# Designing a Minibinder for a Methionine- and Arginine-Rich Helical Face

The target was an Hpt domain protein from Planctomycetota; Hpt domains are best known for relaying phosphoryl groups in bacterial signaling. The binder was a 72-residue minibinder. No laboratory measurements inform this account: the structures and the effects on binding are all computational predictions.

Target sequence: MTSTTTTNSSIIDYDELIDRMMGSAAMASRMLKRFVETARVDCDDLESTVRLGDKSTLSSLAHRHKGTARTMAMPRVAEVAAELERRAHSDSTSELLGLVDELRQLHGEVSRIEEIGLSNLPCNQGREE

Starting binder sequence: SNEEKLEKIAKEYGLSEEEEELLEKVLQKFQKDAKRNGFDPDFFLEFLIDVLEDDPDEFPKFLRRFVRYFAR

Here is the predicted structure of the unmutated complex.
């Protein structure tokens, strides 16, 4: 564990996600795949909404994304979405786009985990019996 | 509204009345937990619909696991 500048939580709390899916790693992986596809469209919509200056829609979309990230046990994604929701009415377009960029980076990491997880995680453990 | 969606889904995919009741119980428990923990119940419902549409044989297995898990 590096402790120099990192304040990060795990991007996915995998044990919590699998427990939420009743120990089924296969169902957790399936839900993760859906999240990855939904998140890409959501980030495009968030960015467009920021550029239009529609702060009410931005706050609403960010709120929904925060809830989805919490459902998926992704506390860091949820934190950035919460910041976007909170700052939607006060921040400049440039600052809000910066938050959307943070979300895109996190979703890139989630997408890589989804790809690796299908190959390398103990996805069989939940129903190996 | 969720009850209407579930009723339509149950008819479309031929779920028994007992499976309808189980699905309703699962969603009600998840919505209650979602409210407490800030989860998105609509995302979970959309996930369940995707499972039903893509892999109907796995859907009843998923429901039974959920009910057993929450029956405590």
């Amino acid at each position: 564990m590096t402790s120099t500048t990192t304040t990060n939580s795990s991007i996915i709390d995998y044990d919590e996600l699998i427990d939420r899916m009743m120990g089924s790693a296969a169902m957790a992986s399936r839900m993760l795949k859906r999240f990855v596809e939904t998140a890409r469209v959501d980030c495009d919509d968030l960015e467009s909404t920021v550029r239009l200056g529609d702060k009410s829609t931005l706050s609403s979309l960010a709120h929904r994304h925060k809830g989805t990230a919490r459902t998926m046990a992704m506390p860091r994604v949820a934190e950035v979405a919460a910041e976007l929701e909170r700052r939607a009415h006060s921040d400049s377009t440039s600052e809000l786009l910066g938050l959307v960029d943070e979300l895109r980076q996190l979703h890139g990491e989630v997408s890589r985990i989804e790809e690796i997880g299908l190959s390398n995680l103990p996805c069989n453990q939940g129903r190996e019996e | 509204s969720n009850e209407e969606k579930l009723e339509k889904i149950a008819k479309e995919y031929g779920l028994s009345e007992e499976e309808e009741e189980l699905l309703e119980k699962v969603l009600q428990k998840f919505q209650k937990d979602a409210k407490r923990n800030g989860f998105d119940p609509d995302f979970f419902l959309e996930f369940l619909i995707d499972v039903l549409e893509d892999d109907p044989d796995e859907f009843p297995k998923f429901l039974r696991r959920f009910v057993r898990y929450f029956a405590r």

The site posed a mixed chemical problem. The target offered flexible, greasy methionines (Met21, Met22, Met27, Met31 and Met72) interleaved with positively charged arginines (Arg20, Arg30, Arg34, Arg64 and Arg70). Beside them lay a tighter patch formed by Gly67, Thr68 and Thr71. A binder therefore had to cover oily surface, answer positive charge and fit closely against small residues, all at once.

The starting design met the methionines with Phe43 and Phe47 on its third helix and Phe62 and Phe66 on its fourth. Its Glu46 and Asp50 paired with the target's Arg34, while its Asp40, in a loop, hydrogen-bonded around Gly67, Thr68 and Thr71. Each variant below is compared with the working design of the moment.

## 1. Asp40 to Gln and Phe47 to Tyr

This variant combined Asp40 to Gln in the loop with Phe47 to Tyr on helix 3. Predicted binding was weaker, and the working design stayed as it was. Asp40 had hydrogen-bonded with the target's Gly67, Thr68 and Thr71, and Phe47 had lain against Met21, Arg30 and Met31. The model found no reliable placement for the variant, so neither new contact can be described. Tyrosine's added hydroxyl may have suited the greasy surroundings poorly, but the two substitutions cannot be separated.

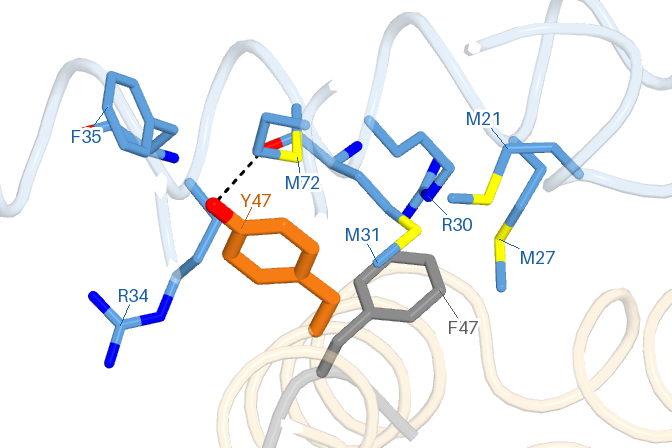
Close-up of Phe47 to Tyr, old side chain gray and new one orange, with target residues including Met21, Arg30, Met31 and Arg34 in blue. In every panel, a dashed line is a polar contact in that particular model; only those that persist from model to model count as bonds in the text.

## 2. Phe30 to Met and Glu46 to Met

Here Phe30 to Met on helix 2 was paired with Glu46 to Met on helix 3. Predicted affinity fell, and neither substitution was carried forward. Phe30 had made only marginal contact with the target's Thr71, whereas Glu46 had formed a salt bridge with Arg34. Methionine has no charge with which to replace that bridge, a likely contributor to the loss, though the variant's pose was too uncertain to confirm it.

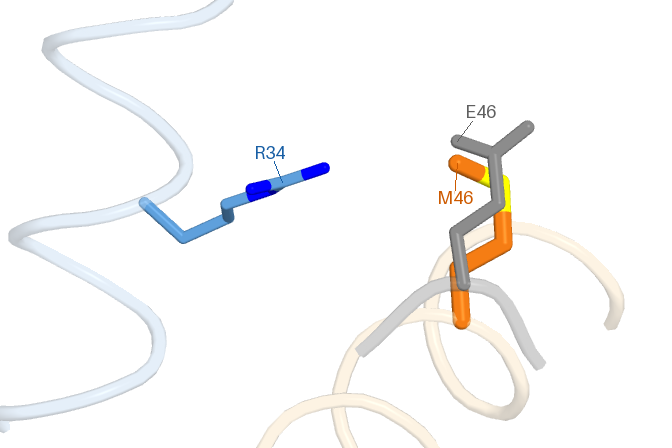
Close-up of Glu46 to Met beside the target's Arg34.

## 3. Asp40 to Tyr and Arg65 to Tyr

The next variant carried Asp40 to Tyr and Arg65 to Tyr, the latter on helix 4. It was predicted to bind more weakly, so the working design was kept. Asp40 had sat snugly against the target's Gly67 and Thr68, and Arg65 had rested on Met22. The bulk of tyrosine was probably hard to fit at position 40, but no dependable pose emerged to show what either new side chain did.

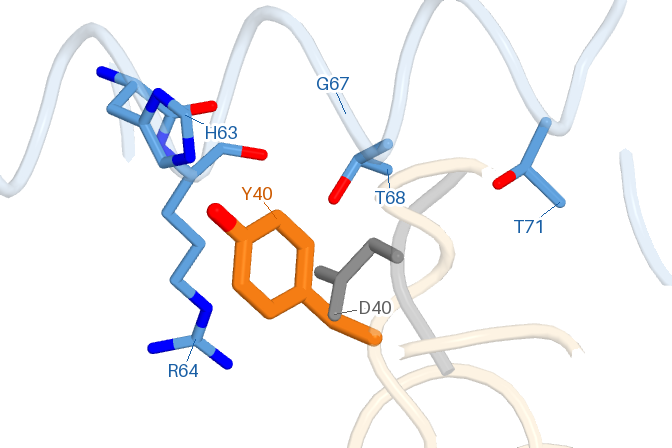
Close-up of Asp40 to Tyr near the target's His63, Arg64, Gly67, Thr68 and Thr71.

## 4. Asp40 to Met and Phe62 to Arg

Asp40 to Met was tried together with Phe62 to Arg on helix 4. Again predicted binding was weaker, and the working design did not change. Phe62 had covered the target's Met21 and Met27. Arginine would have brought positive charge to a greasy area that already has Arg30 nearby, a plausible source of trouble. Methionine at position 40 may have hurt as well; the model gave no trustworthy interface from which to judge.

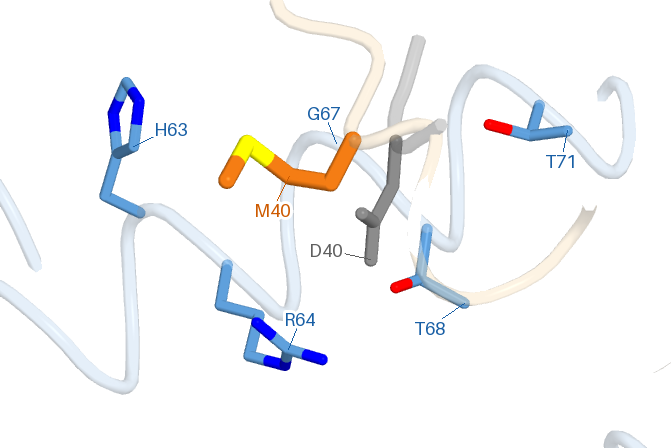
Close-up of Asp40 to Met near the target's His63, Arg64, Gly67, Thr68 and Thr71.

## 5. Phe62 to Tyr and Arg65 to Ile

This variant joined Phe62 to Tyr with Arg65 to Ile, both on helix 4. Predicted affinity was essentially unchanged, and the working design was retained. Tyr62 still touched the target's Met27 but no longer Met21, while Ile65 kept the contact with Met22. Elsewhere, Phe43 exchanged contacts with Arg34, Phe35 and Thr68 for ones with Met21 and Thr71. Both replacements kept some greasy surface, which may be why the pair was tolerated.

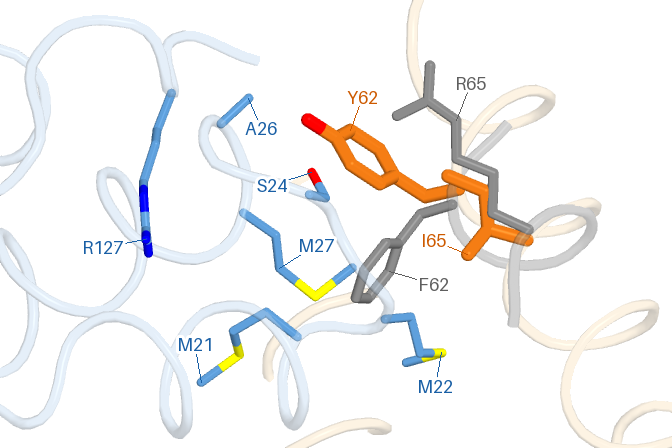
Close-up of Phe62 to Tyr and Arg65 to Ile, with target residues including Met21, Met22 and Met27.

## 6. Asp54 to Glu and Phe62 to Leu

Asp54 to Glu, near the end of helix 3, accompanied Phe62 to Leu. Predicted binding was about the same, and the substitutions were not adopted. Glu54 formed a salt bridge with the target's Arg30, which Asp54 had scarcely met; the longer side chain probably helped it reach. Leu62 held on to Met27 but gave up Met21. The pairing hides any separate effects.

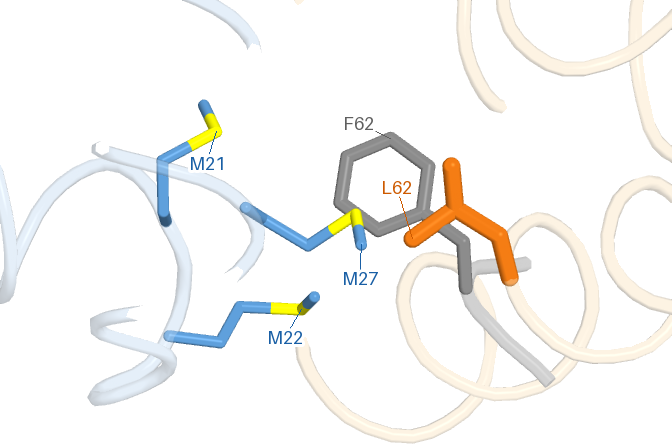
Close-up of Phe62 to Leu near the target's Met21, Met22 and Met27.

## 7. Asn37 to Asp, Phe44 to Arg and Phe62 to Arg

Three substitutions came together: Asn37 to Asp on helix 2, Phe44 to Arg on helix 3 and Phe62 to Arg on helix 4. The variant was predicted to be a weaker binder, and the working design stood. Asn37 had lightly approached the target's Arg70, Phe44 had grazed Met21 and Met31, and Phe62 had covered Met21 and Met27. Two arginines replacing aromatic rings beside methionines likely cost greasy contact, but the model settled on no firm pose.

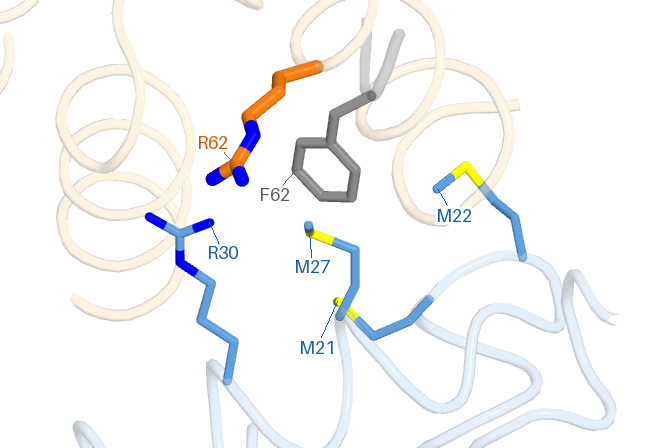
Close-up of Phe62 to Arg, with the variant laid onto the earlier design's pose, near the target's Met21, Met22, Met27 and Arg30.

## 8. Phe39 to Leu and Asp40 to Asn

Two neighboring loop residues changed: Phe39 to Leu and Asp40 to Asn. Predicted binding was far stronger, and this variant became the working design. Leu39 kept the contacts of Phe39 with the target's Arg20, Arg70 and Thr71. Asn40 kept the hydrogen bonds with Gly67, Thr68 and Thr71, losing only some contact with Thr68. Asparagine is close to aspartate in size and still polar, which would explain why the network survived. The size of the gain is not explained by the contacts, nor can it be assigned to one substitution.

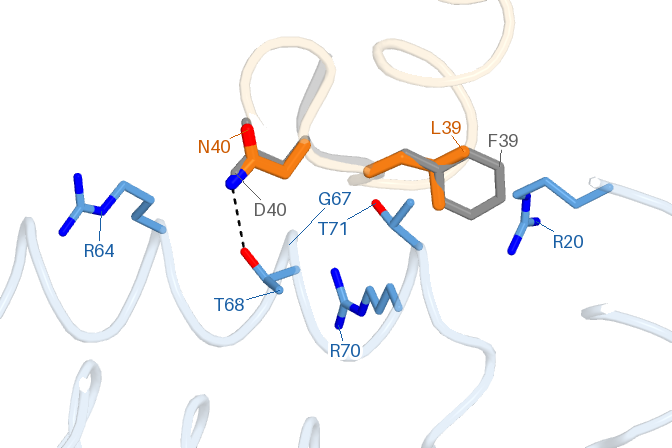
Close-up of Asp40 to Asn and Phe39 to Leu, with target residues including Arg20, Gly67, Thr68, Arg70 and Thr71.

## 9. Asn40 to Lys, Phe47 to Val and Phe70 to Arg

Built on the new working design, this variant combined Asn40 to Lys, Phe47 to Val and Phe70 to Arg, the last in a loop near the C-terminus. Predicted affinity fell sharply, and the working design was kept. Lys40 lost every hydrogen bond that Asn40 had made, Val47 no longer reached the target's Met21, and Arg70 lost the contacts of Phe70 with Arg20 and Met22. The binder also shifted in its pose. Adding two positive charges to an arginine-rich site was probably unfavorable, though the shares of blame remain unknown.

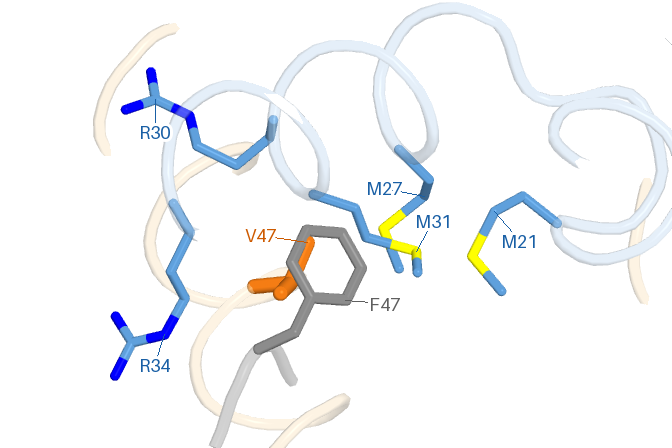
Close-up of Phe47 to Val near the target's Met21, Met27, Arg30, Met31 and Arg34.

## 10. Phe30 to Met, Gly38 to Lys and Phe47 to Ile

Phe30 to Met, Gly38 to Lys in the loop and Phe47 to Ile were tested as a set. Predicted binding was far weaker, leaving the working design in place. Ile47 still met the target's Met31 and gained Arg34, but lost Met21, Met27 and Arg30. Met30 made no lasting contact, and Lys38 stayed at the margin near Gly67 and Arg70. The smaller, non-aromatic side chain at position 47 likely covered the methionines less well, although the other two changes may have contributed.

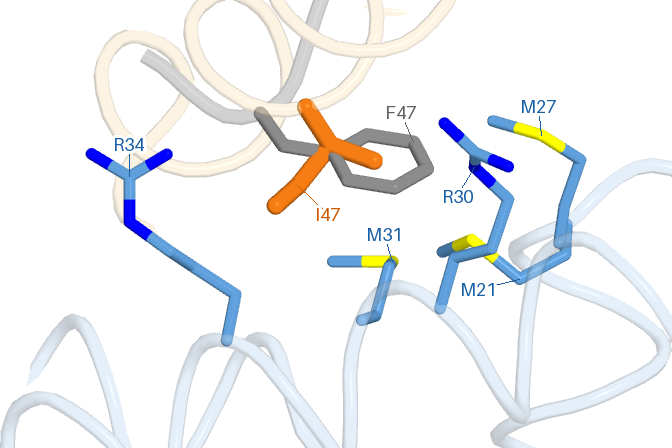
Close-up of Phe47 to Ile near the target's Met21, Met27, Arg30, Met31 and Arg34.

## 11. Asp50 to Glu, Phe62 to Tyr and Phe70 to Pro

This variant brought Asp50 to Glu on helix 3, Phe62 to Tyr on helix 4 and Phe70 to Pro in the terminal loop. Predicted binding was stronger, and all three substitutions entered the working design. Glu50 preserved the salt bridge with the target's Arg34, despite lying near the target's own Glu37. Tyr62 gave up Met21 and Met22 but kept Met27 and gained a hydrogen bond to Arg30, an interaction its hydroxyl made possible. Pro70 lost the contacts of Phe70, while the binder's Tyr69 and Arg72 newly engaged Asp19. Which change mattered most is unresolved.

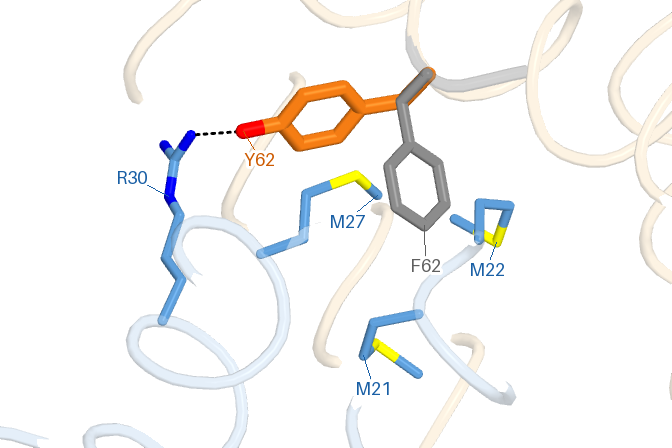
Close-up of Phe62 to Tyr near the target's Met21, Met22, Met27 and Arg30.

## 12. Phe30 to Tyr, Asn37 to Asp and Asn40 to Asp

Phe30 to Tyr and Asn37 to Asp were joined by Asn40 to Asp, which restored the starting residue at position 40. Predicted affinity dropped steeply, and the working design was unchanged. Asp40 kept the loop's hydrogen bonds and even added a salt bridge with the target's Arg64. Tyr30 still lay against Arg20. Losses appeared elsewhere: Asp33 released its salt bridge with Arg20, and Tyr62 its hydrogen bond to Arg30. These contacts do not account convincingly for so large a fall.

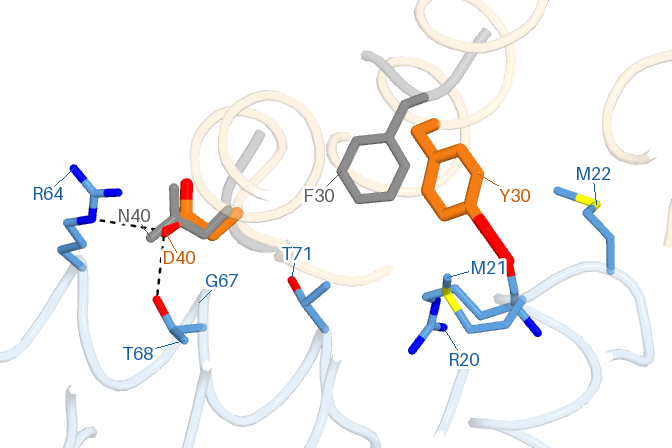
Close-up of Asn40 to Asp and Phe30 to Tyr, with target residues including Arg20, Arg64, Gly67, Thr68 and Thr71.

## 13. Gly38 to Thr and Glu46 to Asp

Gly38 to Thr in the loop was combined with Glu46 to Asp on helix 3. The variant was predicted to bind less strongly, so neither change was kept. Thr38 came near the target's His63 and Lys66 as well as Gly67 and Arg70, without firm contact. Asp46 maintained the salt bridge with Arg34, while Tyr62 lost its hydrogen bond to Arg30. Aspartate's shorter side chain may have made a less comfortable bridge, but the contacts leave the cause open.

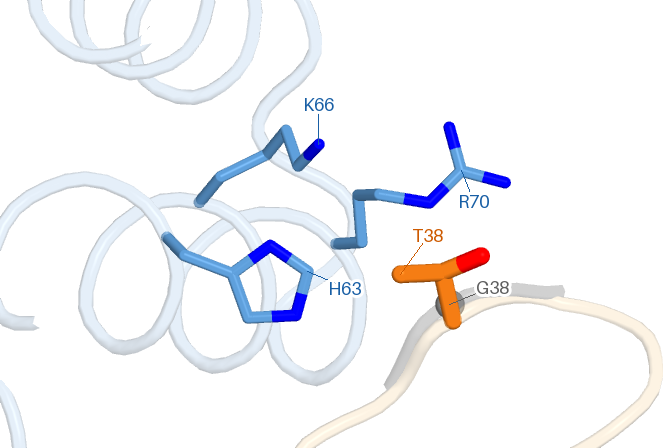
Close-up of Gly38 to Thr near the target's His63, Lys66 and Arg70.

## 14. Phe43 to Asp, Glu46 to Gln and Arg72 to Asn

The substitutions here were Phe43 to Asp and Glu46 to Gln on helix 3, with Arg72 to Asn at the C-terminus. Predicted binding became much weaker, and the working design remained. Phe43 had spanned the target's Met31, Arg34, Phe35, Thr68 and Met72; Asp43 retained only a hydrogen bond to Thr68. Gln46 lost the salt bridge with Arg34, and Asn72 lost the one with Asp19. Asn40 also gave up hydrogen bonds to Gly67 and Thr68. Replacing a large greasy ring with a small charged group was probably costly, though not necessarily the only cause.

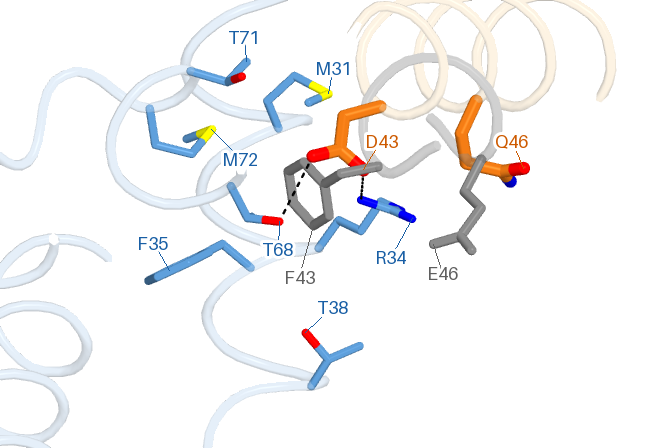
Close-up of Phe43 to Asp and Glu46 to Gln, with target residues including Met31, Arg34, Phe35, Thr68 and Met72.

## 15. Tyr62 to Phe and Phe66 to Met

On helix 4, Tyr62 to Phe was paired with Phe66 to Met. Predicted affinity declined, and the working design was retained. Phe62 still covered the target's Met27 but, lacking a hydroxyl, could not keep the hydrogen bond to Arg30. Met66 stayed against Met22, while Arg65 lost a hydrogen bond to that residue's backbone. New contacts arose too, including a salt bridge between the binder's Asp42 and the target's Arg64, so the balance of contacts does not settle the cause.

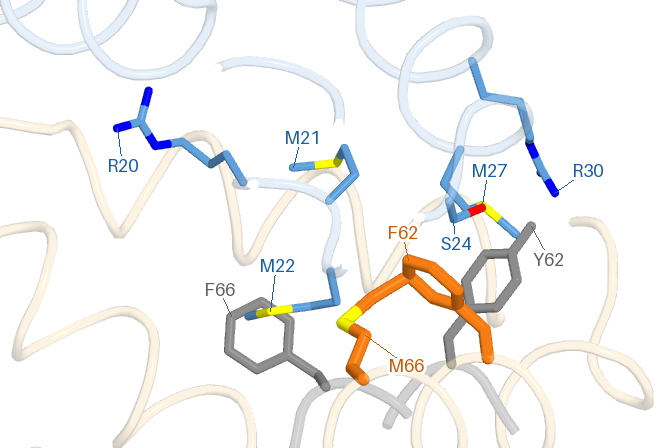
Close-up of Tyr62 to Phe and Phe66 to Met, with target residues including Met21, Met22, Met27 and Arg30.

## 16. Leu15 to Phe and Phe66 to Ala

Leu15 to Phe, in a loop away from the target, was combined with Phe66 to Ala on helix 4. Predicted binding was stronger, and the variant became the working design. Ala66 still touched the target's Met22, which was now also met by the binder's Val26 and Lys29; the smaller side chain may have made room for them. Tyr62 and Arg65 lost the same hydrogen bonds as in the preceding variant, so those losses alone need not weaken predicted binding. The role of Phe15, which made no steady target contact, is unclear.

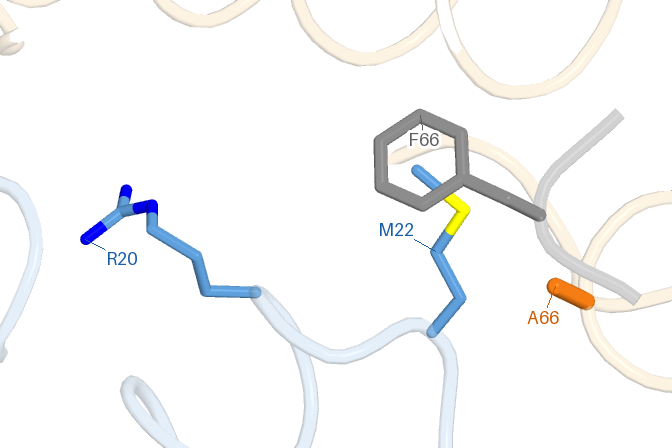
Close-up of Phe66 to Ala near the target's Arg20 and Met22.

## 17. Tyr13 to Lys, Phe43 to Trp and Asp54 to Glu

This variant contained Tyr13 to Lys on helix 1, with Phe43 to Trp and Asp54 to Glu on helix 3. Predicted affinity held level, and the working design was not replaced. Trp43 kept all the contacts of Phe43 and added the target's Thr71, as might be expected of another large aromatic. Glu54 gained a salt bridge with Arg30, but Arg65 lost one with Glu129, and Phe47 moved off Met21. Position 13 made no steady contact before or after.

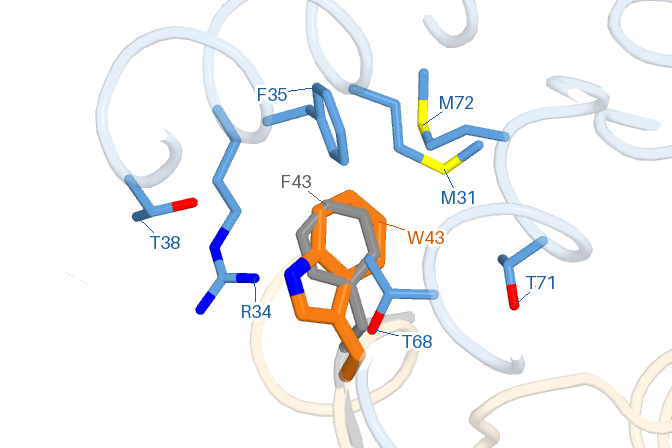
Close-up of Phe43 to Trp, with target residues including Met31, Arg34, Phe35, Thr68, Thr71 and Met72.

## The final design

The variant with Leu15 to Phe and Phe66 to Ala was the overall best, and its predicted binding was far stronger than that of the starting design. It also carried Phe39 to Leu, Asp40 to Asn, Asp50 to Glu, Phe62 to Tyr and Phe70 to Pro.

Final binder sequence: SNEEKLEKIAKEYGFSEEEEELLEKVLQKFQKDAKRNGLNPDFFLEFLIEVLEDDPDEFPKYLRRAVRYPAR

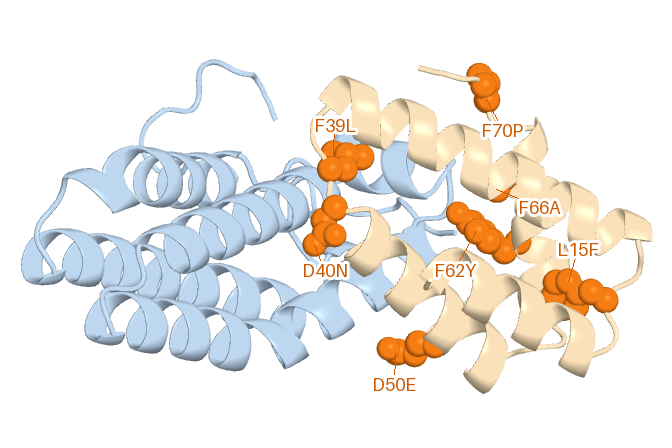
The whole final complex, with the target pale blue, the binder pale orange and the side chains that differ from the start shown as orange spheres.

## What this target wants from a binder

The predictions favored a broad aromatic surface on helix 3. Position 43 accepted Phe or Trp, whereas Asp appeared in a variant with much weaker predicted binding. Position 47 was best left as Phe: Tyr, Val and Ile all came with lower predicted affinity, though always alongside other changes.

Negative charge suited the neighborhood of the target's Arg34. Glu served at position 46, where Met, Asp and Gln all accompanied predicted losses, and Glu was accepted at position 50. An added salt bridge was no guarantee of improvement, however: Glu54 twice gained one with Arg30 while predicted affinity stayed level.

In the loop, the predictions favored Asn40 beside Leu39, placing a compact polar side chain against Gly67 and Thr68. Gln, Tyr, Met, Lys and a return to Asp at position 40 all occurred in variants predicted to bind less well, but never alone.

On helix 4, position 62 tolerated Phe, Tyr or Leu, with Tyr in the final design; Arg there coincided with a drop in predicted affinity both times. Small Ala suited position 66 in the best design, whereas Met appeared in a variant that was predicted to do worse.

The main things to avoid were extra positive charge among the arginines, loss of aromatic cover over the methionines and bulk at position 40. Because every variant combined substitutions, these remain computed tendencies, and single changes would be needed to test each one.